Client: How does a nanobody grip helices whose greasy side chains are interspersed with serines and bordered by acidic loops? That is the surface offered by this bacterial DUF1844 domain-containing protein.

The target is: MDEKSAGGIDFYTFVLSLASSAFVHLGDAPHPDTGLPGKPDLALAHQTIDILAMLREKTKGNLTAEEEQFIDHLLTDLRLRYVSRQGGKPE

The starting nanobody is: QLQLVESGGGLVQAGGSLRLSCTASGSTFSMGWFRQGPGKEREFVAVIVVGAGFTYYVDSVKGRFTISRDNAKNTLYLQMNSLKSEDTAVYYCAASEGTNFGSDLYWGKGTRVTVSS

A model of the two together, with the target as the first chain:
């Protein structure tokens, strides 16, 4: 792989890498291994969102304003998707 | 190994438009654009998550740039309108396969955009 060593990892793509499980388990993105939608797993989606929220708290005071806006926007988006999926909840 | 090939860079006058393309050789989870201006560190521009419809732009390009993807062609686009001299940079396509933190991040070789006043 012919990558630039100075720019190997980036905050934005790293956070989205962590969030990938949530998008997949919400049923909103194809599974990376198969390229096909899997069945939703809302418990696992919720757990992944909680991990991102913990990351946001643990990084408090150490992010740029743009990075804060990004992770906050991502968390808001994922939480809204989660709630929307619960709206079709079984009893 | 995922391969990313950018195209569409060039010389354009301020106020003009360009559309950048990036074709991926295989499946991607997220794709995005970064840029590196003369004497500057590489900076984030925009990202899209495949299938989910999530997009995000840095404030400096909101309303002027639009990220989109043609899933059938595995091709990412960046429509750049109302270009300014500060948009002059090498633009890099980046993609993640989605499941491994940072280790699956792939980069293209870049395409140069020069905005003249």
């Amino acid at each position: 792989m012919d990558e630039k060593s100075a720019g190997g990892i980036d905050f934005y793509t790293f956070v989205l890498s962590l969030a990938s499980s949530a998008f997949v388990h919400l049923g909103d993105a194809p599974h990376p291994d198969t390229g096909l939608p899997g069945k939703p797993d809302l418990a696992l989606a919720h757990q992944t969102i909680d991990i991102l929220a913990m990351l946001r708290e643990k990084t408090k005071g150490n992010l740029t304003a743009e990075e804060e806006q990004f992770i906050d926007h991502l968390l808001t988006d994922l939480r809204l998707r989660y709630v929307s999926r619960q709206g079709g909840k079984p009893e | 190994q995922l391969q990313l090939v950018e195209s569409g860079g060039g010389l354009v006058q301020a106020g003009g438009s360009l559309r950048l393309s990036c074709t991926a050789s295989g499946s991607t989870f997220s794709m995005g654009w970064f840029r590196q201006g003369p004497g500057k560190e590489r900076e984030f521009v925009a990202v899209i998550v495949v299938g989910a419809g999530f997009t995000y732009y840095v404030d400096s390009v909101k309303g002027r740039f639009t990220i989109s993807r043609d899933n059938a062609k595995n091709t990412l686009y960046l429509q750049m309108n109302s270009l300014k001299s500060e948009d002059t940079a090498v633009y890099y396509c980046a993609a993640s396969e989605g499941t491994n933190f940072g280790s699956d991040l792939y980069w293209g070789k870049g395409t140069r955009v020069t905005v003249s006043s």

Consultant: It has to cover nonpolar patches without burying polar groups unpartnered. All structures and binding outcomes here are computed rather than measured. Numbering runs sequentially along each chain, not by an antibody scheme.

Client: The first trial changes the binder's F to Y at position 29, A to S at 52 and E to R at 97. F29 rests on target S20 and F23, and E97 grazes target P32. A52 touches target F23 and hydrogen-bonds through its backbone to target D28 and R81.

Consultant: A large predicted loss, so the starting design remains the incumbent. No reliable pose emerges, and no single change can be blamed.

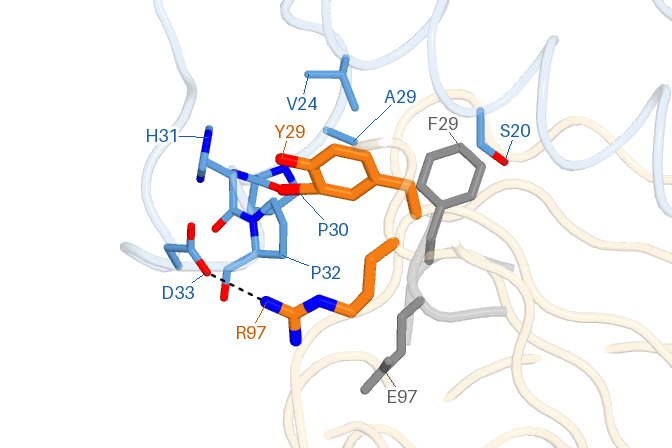
Changes F to Y at 29 and E to R at 97 near target S20 and P32, with old side chains gray, new ones orange and target residues blue. Throughout, dashed lines are the polar contacts of just the one model drawn; a bond that most other predictions lack is treated as absent in the text.

Client: What about F to Q at 29, F to V at 101 and Y to I at 106? F29 meets target S20 and F23, F101 covers target F14 and L18, and Y106 has no lasting contact.

Consultant: That is a poorer predicted binder. Q29 keeps only target S20 and V101 only target L18, so lost packing between aromatic rings may be the cost.

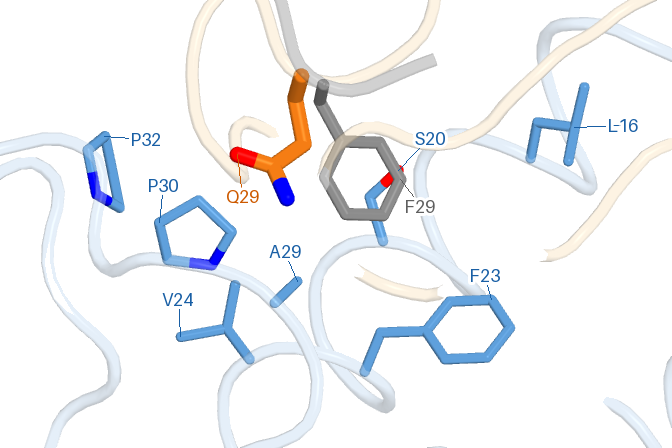
F to Q at 29, beside target S20 and F23.

Client: And Y to S at 56 alone? The tyrosine lies against target Q69, F70 and H73, hydrogen-bonding to the F70 backbone.

Consultant: The calculation strongly disfavors it and finds no convincing placement. Serine keeps a hydroxyl but probably lacks the ring's reach and packing surface.

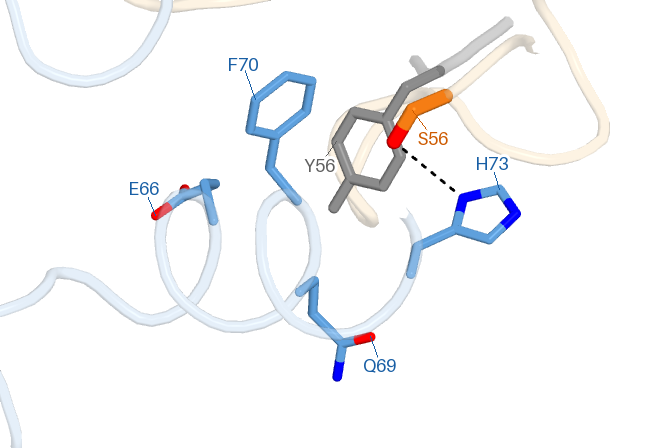
Y to S at 56, with target Q69, F70 and H73.

Client: Suppose that same ring goes from Y to L at 56, with N to D at 100, whose backbone bonds to target S17?

Consultant: A large predicted loss, with no dependable pose. Hydrophobicity alone may not suffice at 56, though the new charge at 100 could also be responsible.

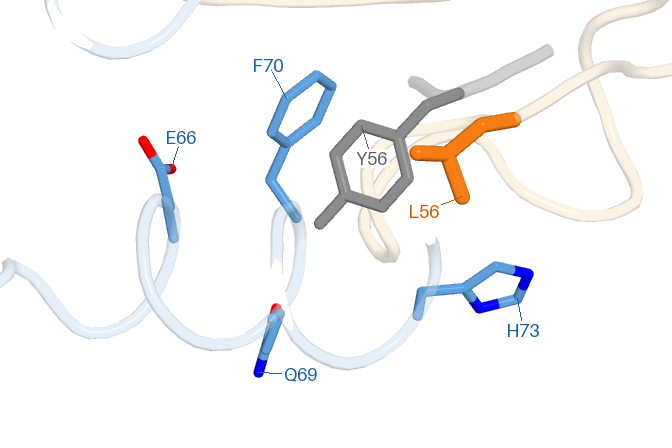
Y to L at 56, facing target F70 and H73.

Client: How does V to E at 47 fare? The valine sits against target L16.

Consultant: It is predicted to be very harmful, leaving the binding mode unresolved. A carboxylate would presumably shed water beside that leucine without gaining a partner.

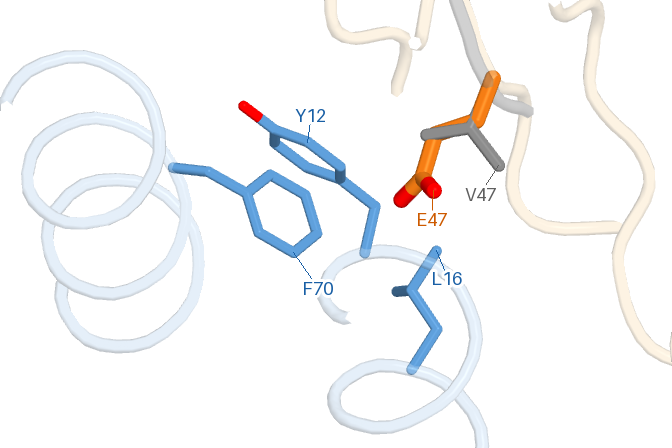
V to E at 47, overlaid on the incumbent's pose near target Y12, L16 and F70.

Client: Take A to L at 52, G to S at 98 and F to L at 101. A52 adjoins target F23 and D28, the G98 backbone bonds to target S20, and F101 covers target F14 and L18.

Consultant: This is a far poorer predicted binder, without a trustworthy pose. Crowding at either small residue is plausible, as is the missing ring.

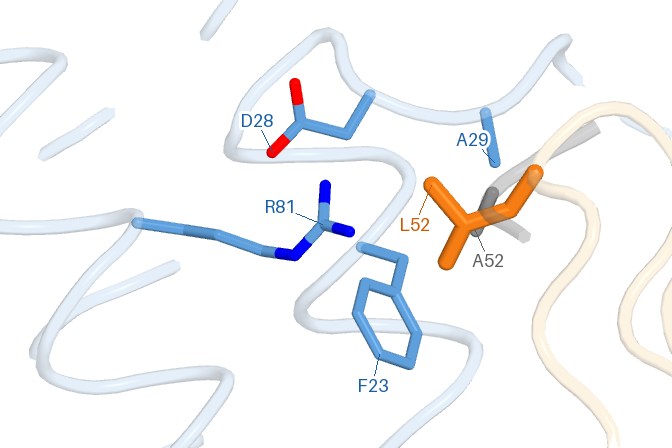
A to L at 52, near target F23, D28 and R81.

Client: What of V to I at 50 with Y to M at 56? V50 skims target A29 and P30, while Y56 lies on target Q69, F70 and H73.

Consultant: The pair is heavily disfavored, and the complex cannot be placed reliably. Flexible methionine may substitute poorly for a flat ring, although its effect isn't isolated.

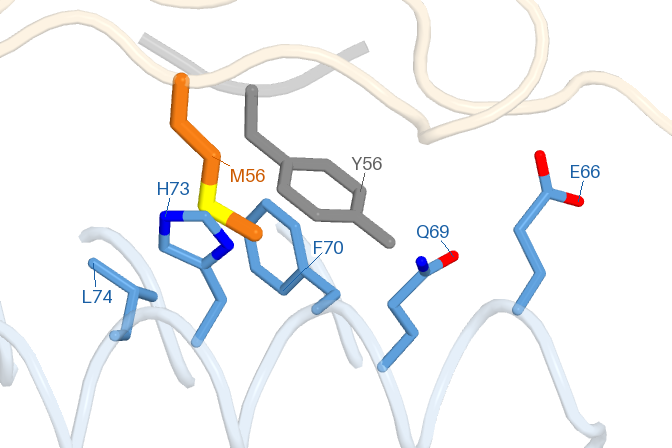
Y to M at 56, alongside target Q69, F70 and H73.

Client: And T to A at 28? This binder threonine makes no persistent target contact.

Consultant: A predicted gain, and the variant becomes the incumbent. Alanine makes no steady contact either, so the contacts don't explain it.

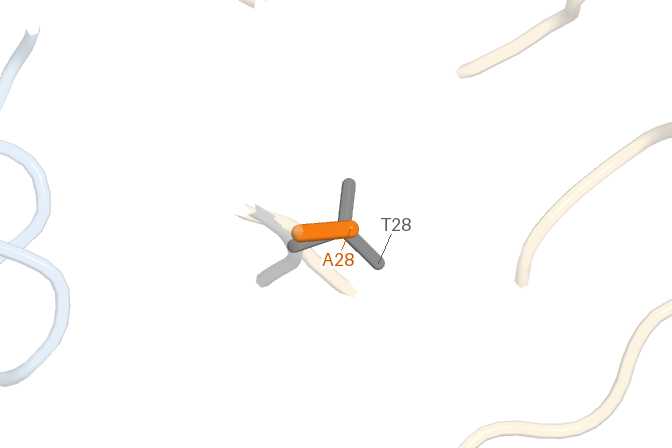
T to A at binder position 28, with no target residue close enough to draw.

Client: On that background comes S to N at 30 with A to G at 52. S30 brushes target L16, and A52 engages target F23, D28 and R81.

Consultant: The predicted loss is large. N30 hydrogen-bonds to target S20, but G52 holds none of alanine's contacts, and binder F29 leaves target F23. Glycine may make the loop too flexible, though asparagine could contribute.

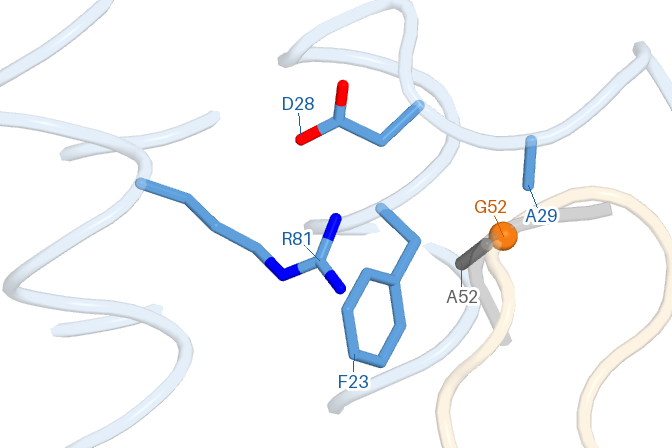
A to G at 52, with target F23, D28 and R81.

Client: What does G to D at 98 do? In the incumbent, its backbone bonds to target S17 and S20.

Consultant: It is predicted to be very harmful. Those bonds vanish, as do backbone bonds from binder F101 and G102 to target S17. Glycine probably lets this loop lie close against the helix.

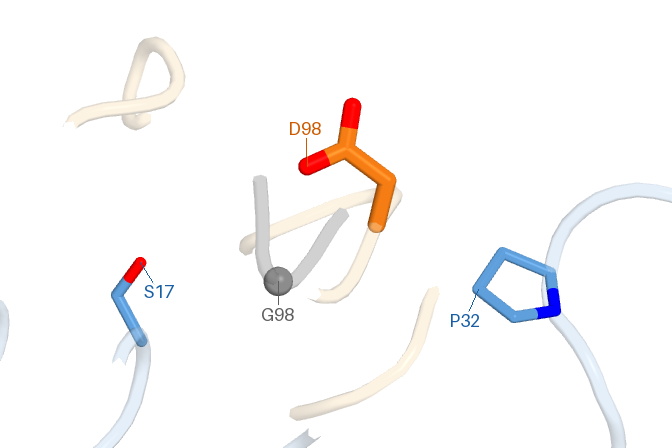
G to D at 98, near target S17 and P32.

Client: Consider A to N at 52 and F to S at 101. A52 meets target F23, D28 and R81, while F101 covers target F14 and L18 and bonds to S17.

Consultant: The calculation strongly disfavors them, yielding no credible pose. Both put polar groups where nonpolar ones packed, which may be the trouble.

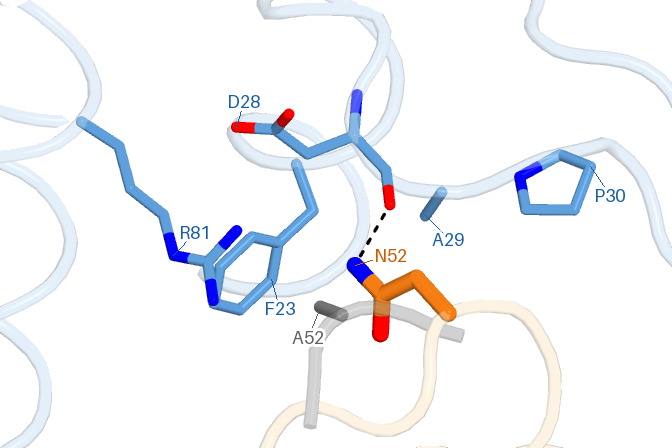
A to N at 52, beside target F23, D28 and R81.

Client: How about F to L at 29, V to F at 49 and F to V at 54? All three touch target F23. F29 also reaches target L16 and S20, and F54 target F70, H73, L74 and D77.

Consultant: A much poorer predicted binder, with a shifted pose. F49 spreads over target L16, A19, S20, F23 and L74, but L29 moves to target S20 and V24, and V54 only grazes target D77 and R81. Bulk at 49 apparently fails to replace the two lost rings.

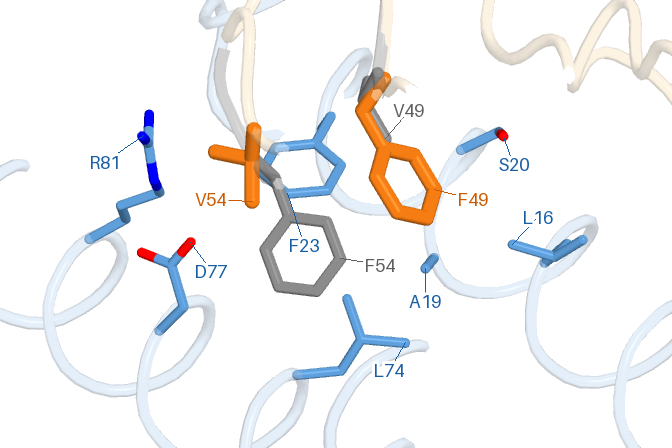
F to V at 54 and V to F at 49, around target L16, F23 and L74.

Client: What about Y to H at 56 with E to R at 97? Y56 now bonds to target E66 and lies on Q69, F70 and H73, while E97 skims target P32.

Consultant: The pair is favored, and both changes carry forward. H56 keeps that packing and hydrogen-bonds to target H73, R97 lightly touches target P32 and D33, and binder T99 gains target P32. A polar ring probably suits 56, and a positive charge may suit the acidic loop, but the credit can't be divided.

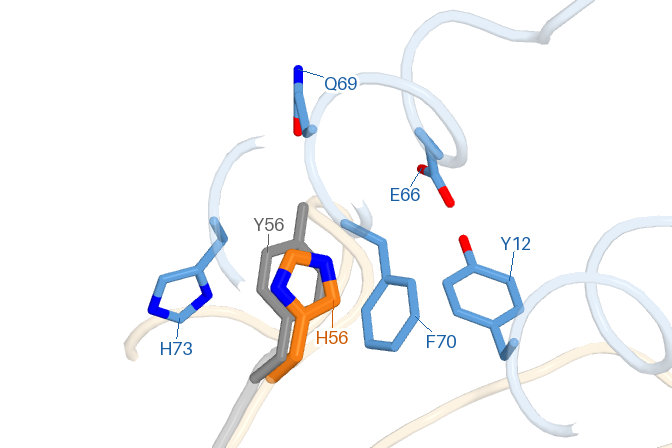
Y to H at 56, with target E66, Q69, F70 and H73.

Client: Take F to Y at 29, V to L at 47 and S to G at 103. F29 contacts target L16, S20, F23 and A29, V47 meets target L16, and S103 has no stable partner.

Consultant: Together they are predicted to be harmless but no real gain, so the incumbent stays. Y29 bonds to the backbones of target L16 and S20 but leaves F23 and A29. L47 adds target Y12 and F70, while binder G98 loses its bond to target S20. Gains and losses may cancel.

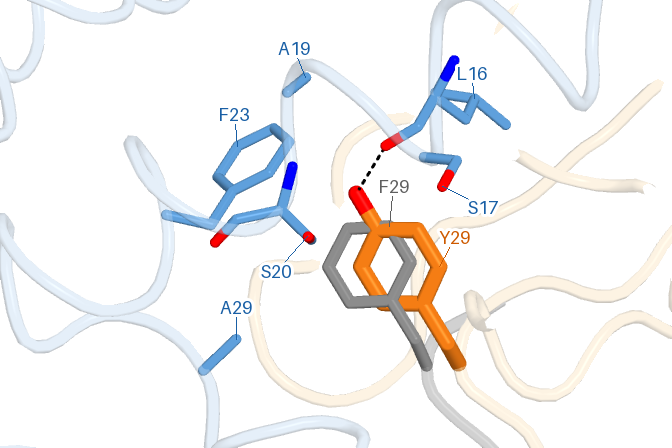
F to Y at 29, near target L16, S20 and F23.

Client: And V to R at 50, G to Y at 51 and R to V at 97? Each only brushes the target's loop: V50 at A29 and P30, G51 at D28, and R97 at P32 and D33.

Consultant: A large predicted loss, with no settled pose. The contacts give no explanation, though there may be little room for bulk at 50 and 51.

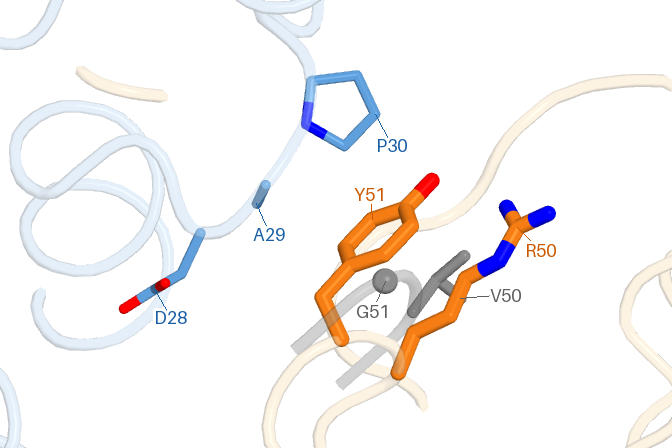
G to Y at 51 and V to R at 50, by target D28, A29 and P30.

Client: What of F to Y at 29, S to Y at 30 and T to L at 99? F29 contacts target L16, S20, F23 and A29, and S30 grazes target L16. T99 touches target P32 and bonds through its backbone to target S17.

Consultant: A large predicted gain, making this the incumbent. Y29 lies on target S20, V24, A29 and P32, Y30 on target L16, and L99 on target S20, S21 and V24. Binder R97 forms a salt bridge with target D33. Broader coverage of the helix probably outweighs lost contacts, including binder F54 with target F70, though no change is isolated.

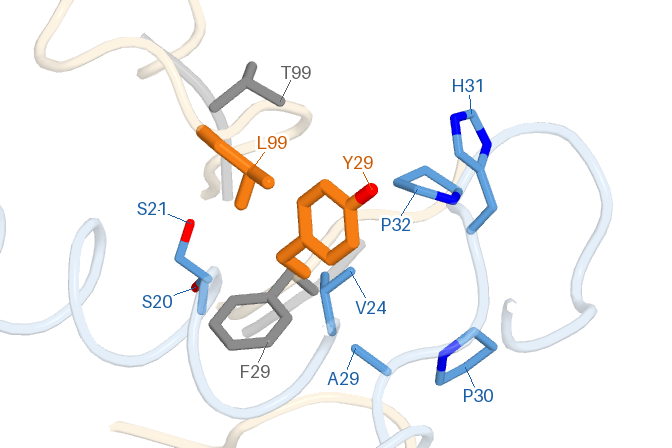
F to Y at 29 and T to L at 99, with target S20, V24 and P32.

Client: Which design comes out best overall?

Consultant: That one, a far better predicted binder than the start. It carries A28, Y29, Y30, H56, R97 and L99.

Its sequence is: QLQLVESGGGLVQAGGSLRLSCTASGSAYYMGWFRQGPGKEREFVAVIVVGAGFTHYVDSVKGRFTISRDNAKNTLYLQMNSLKSEDTAVYYCAASRGLNFGSDLYWGKGTRVTVSS

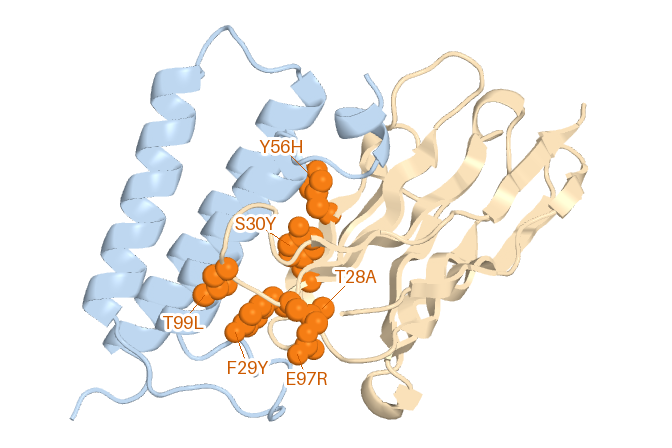
The whole final complex, with the target pale blue, the binder pale orange and side chains that differ from the start as orange spheres.

Client: So what does this target want from a binder?

Consultant: The predictions favor broad nonpolar cover of its helices: binder V47 and Y30 on target L16, V49 and F54 around target F23, Y29 and L99 around target V24, and F101 on target F14 and L18. They also favor a polar ring at binder 56 against target F70 and H73, and small A52 and G98, which probably let the backbone approach closely. Binder R97 can pair with target D33, but it and Y29 also appear in a disfavored design, so context matters.

The predictions argue against acidic side chains at binder 47 or 98 and serine at 56. Less certainly, because those changes come in groups, they disfavor replacing A52, adding bulk at 50 and 51, or removing the rings at 29, 54 and 101.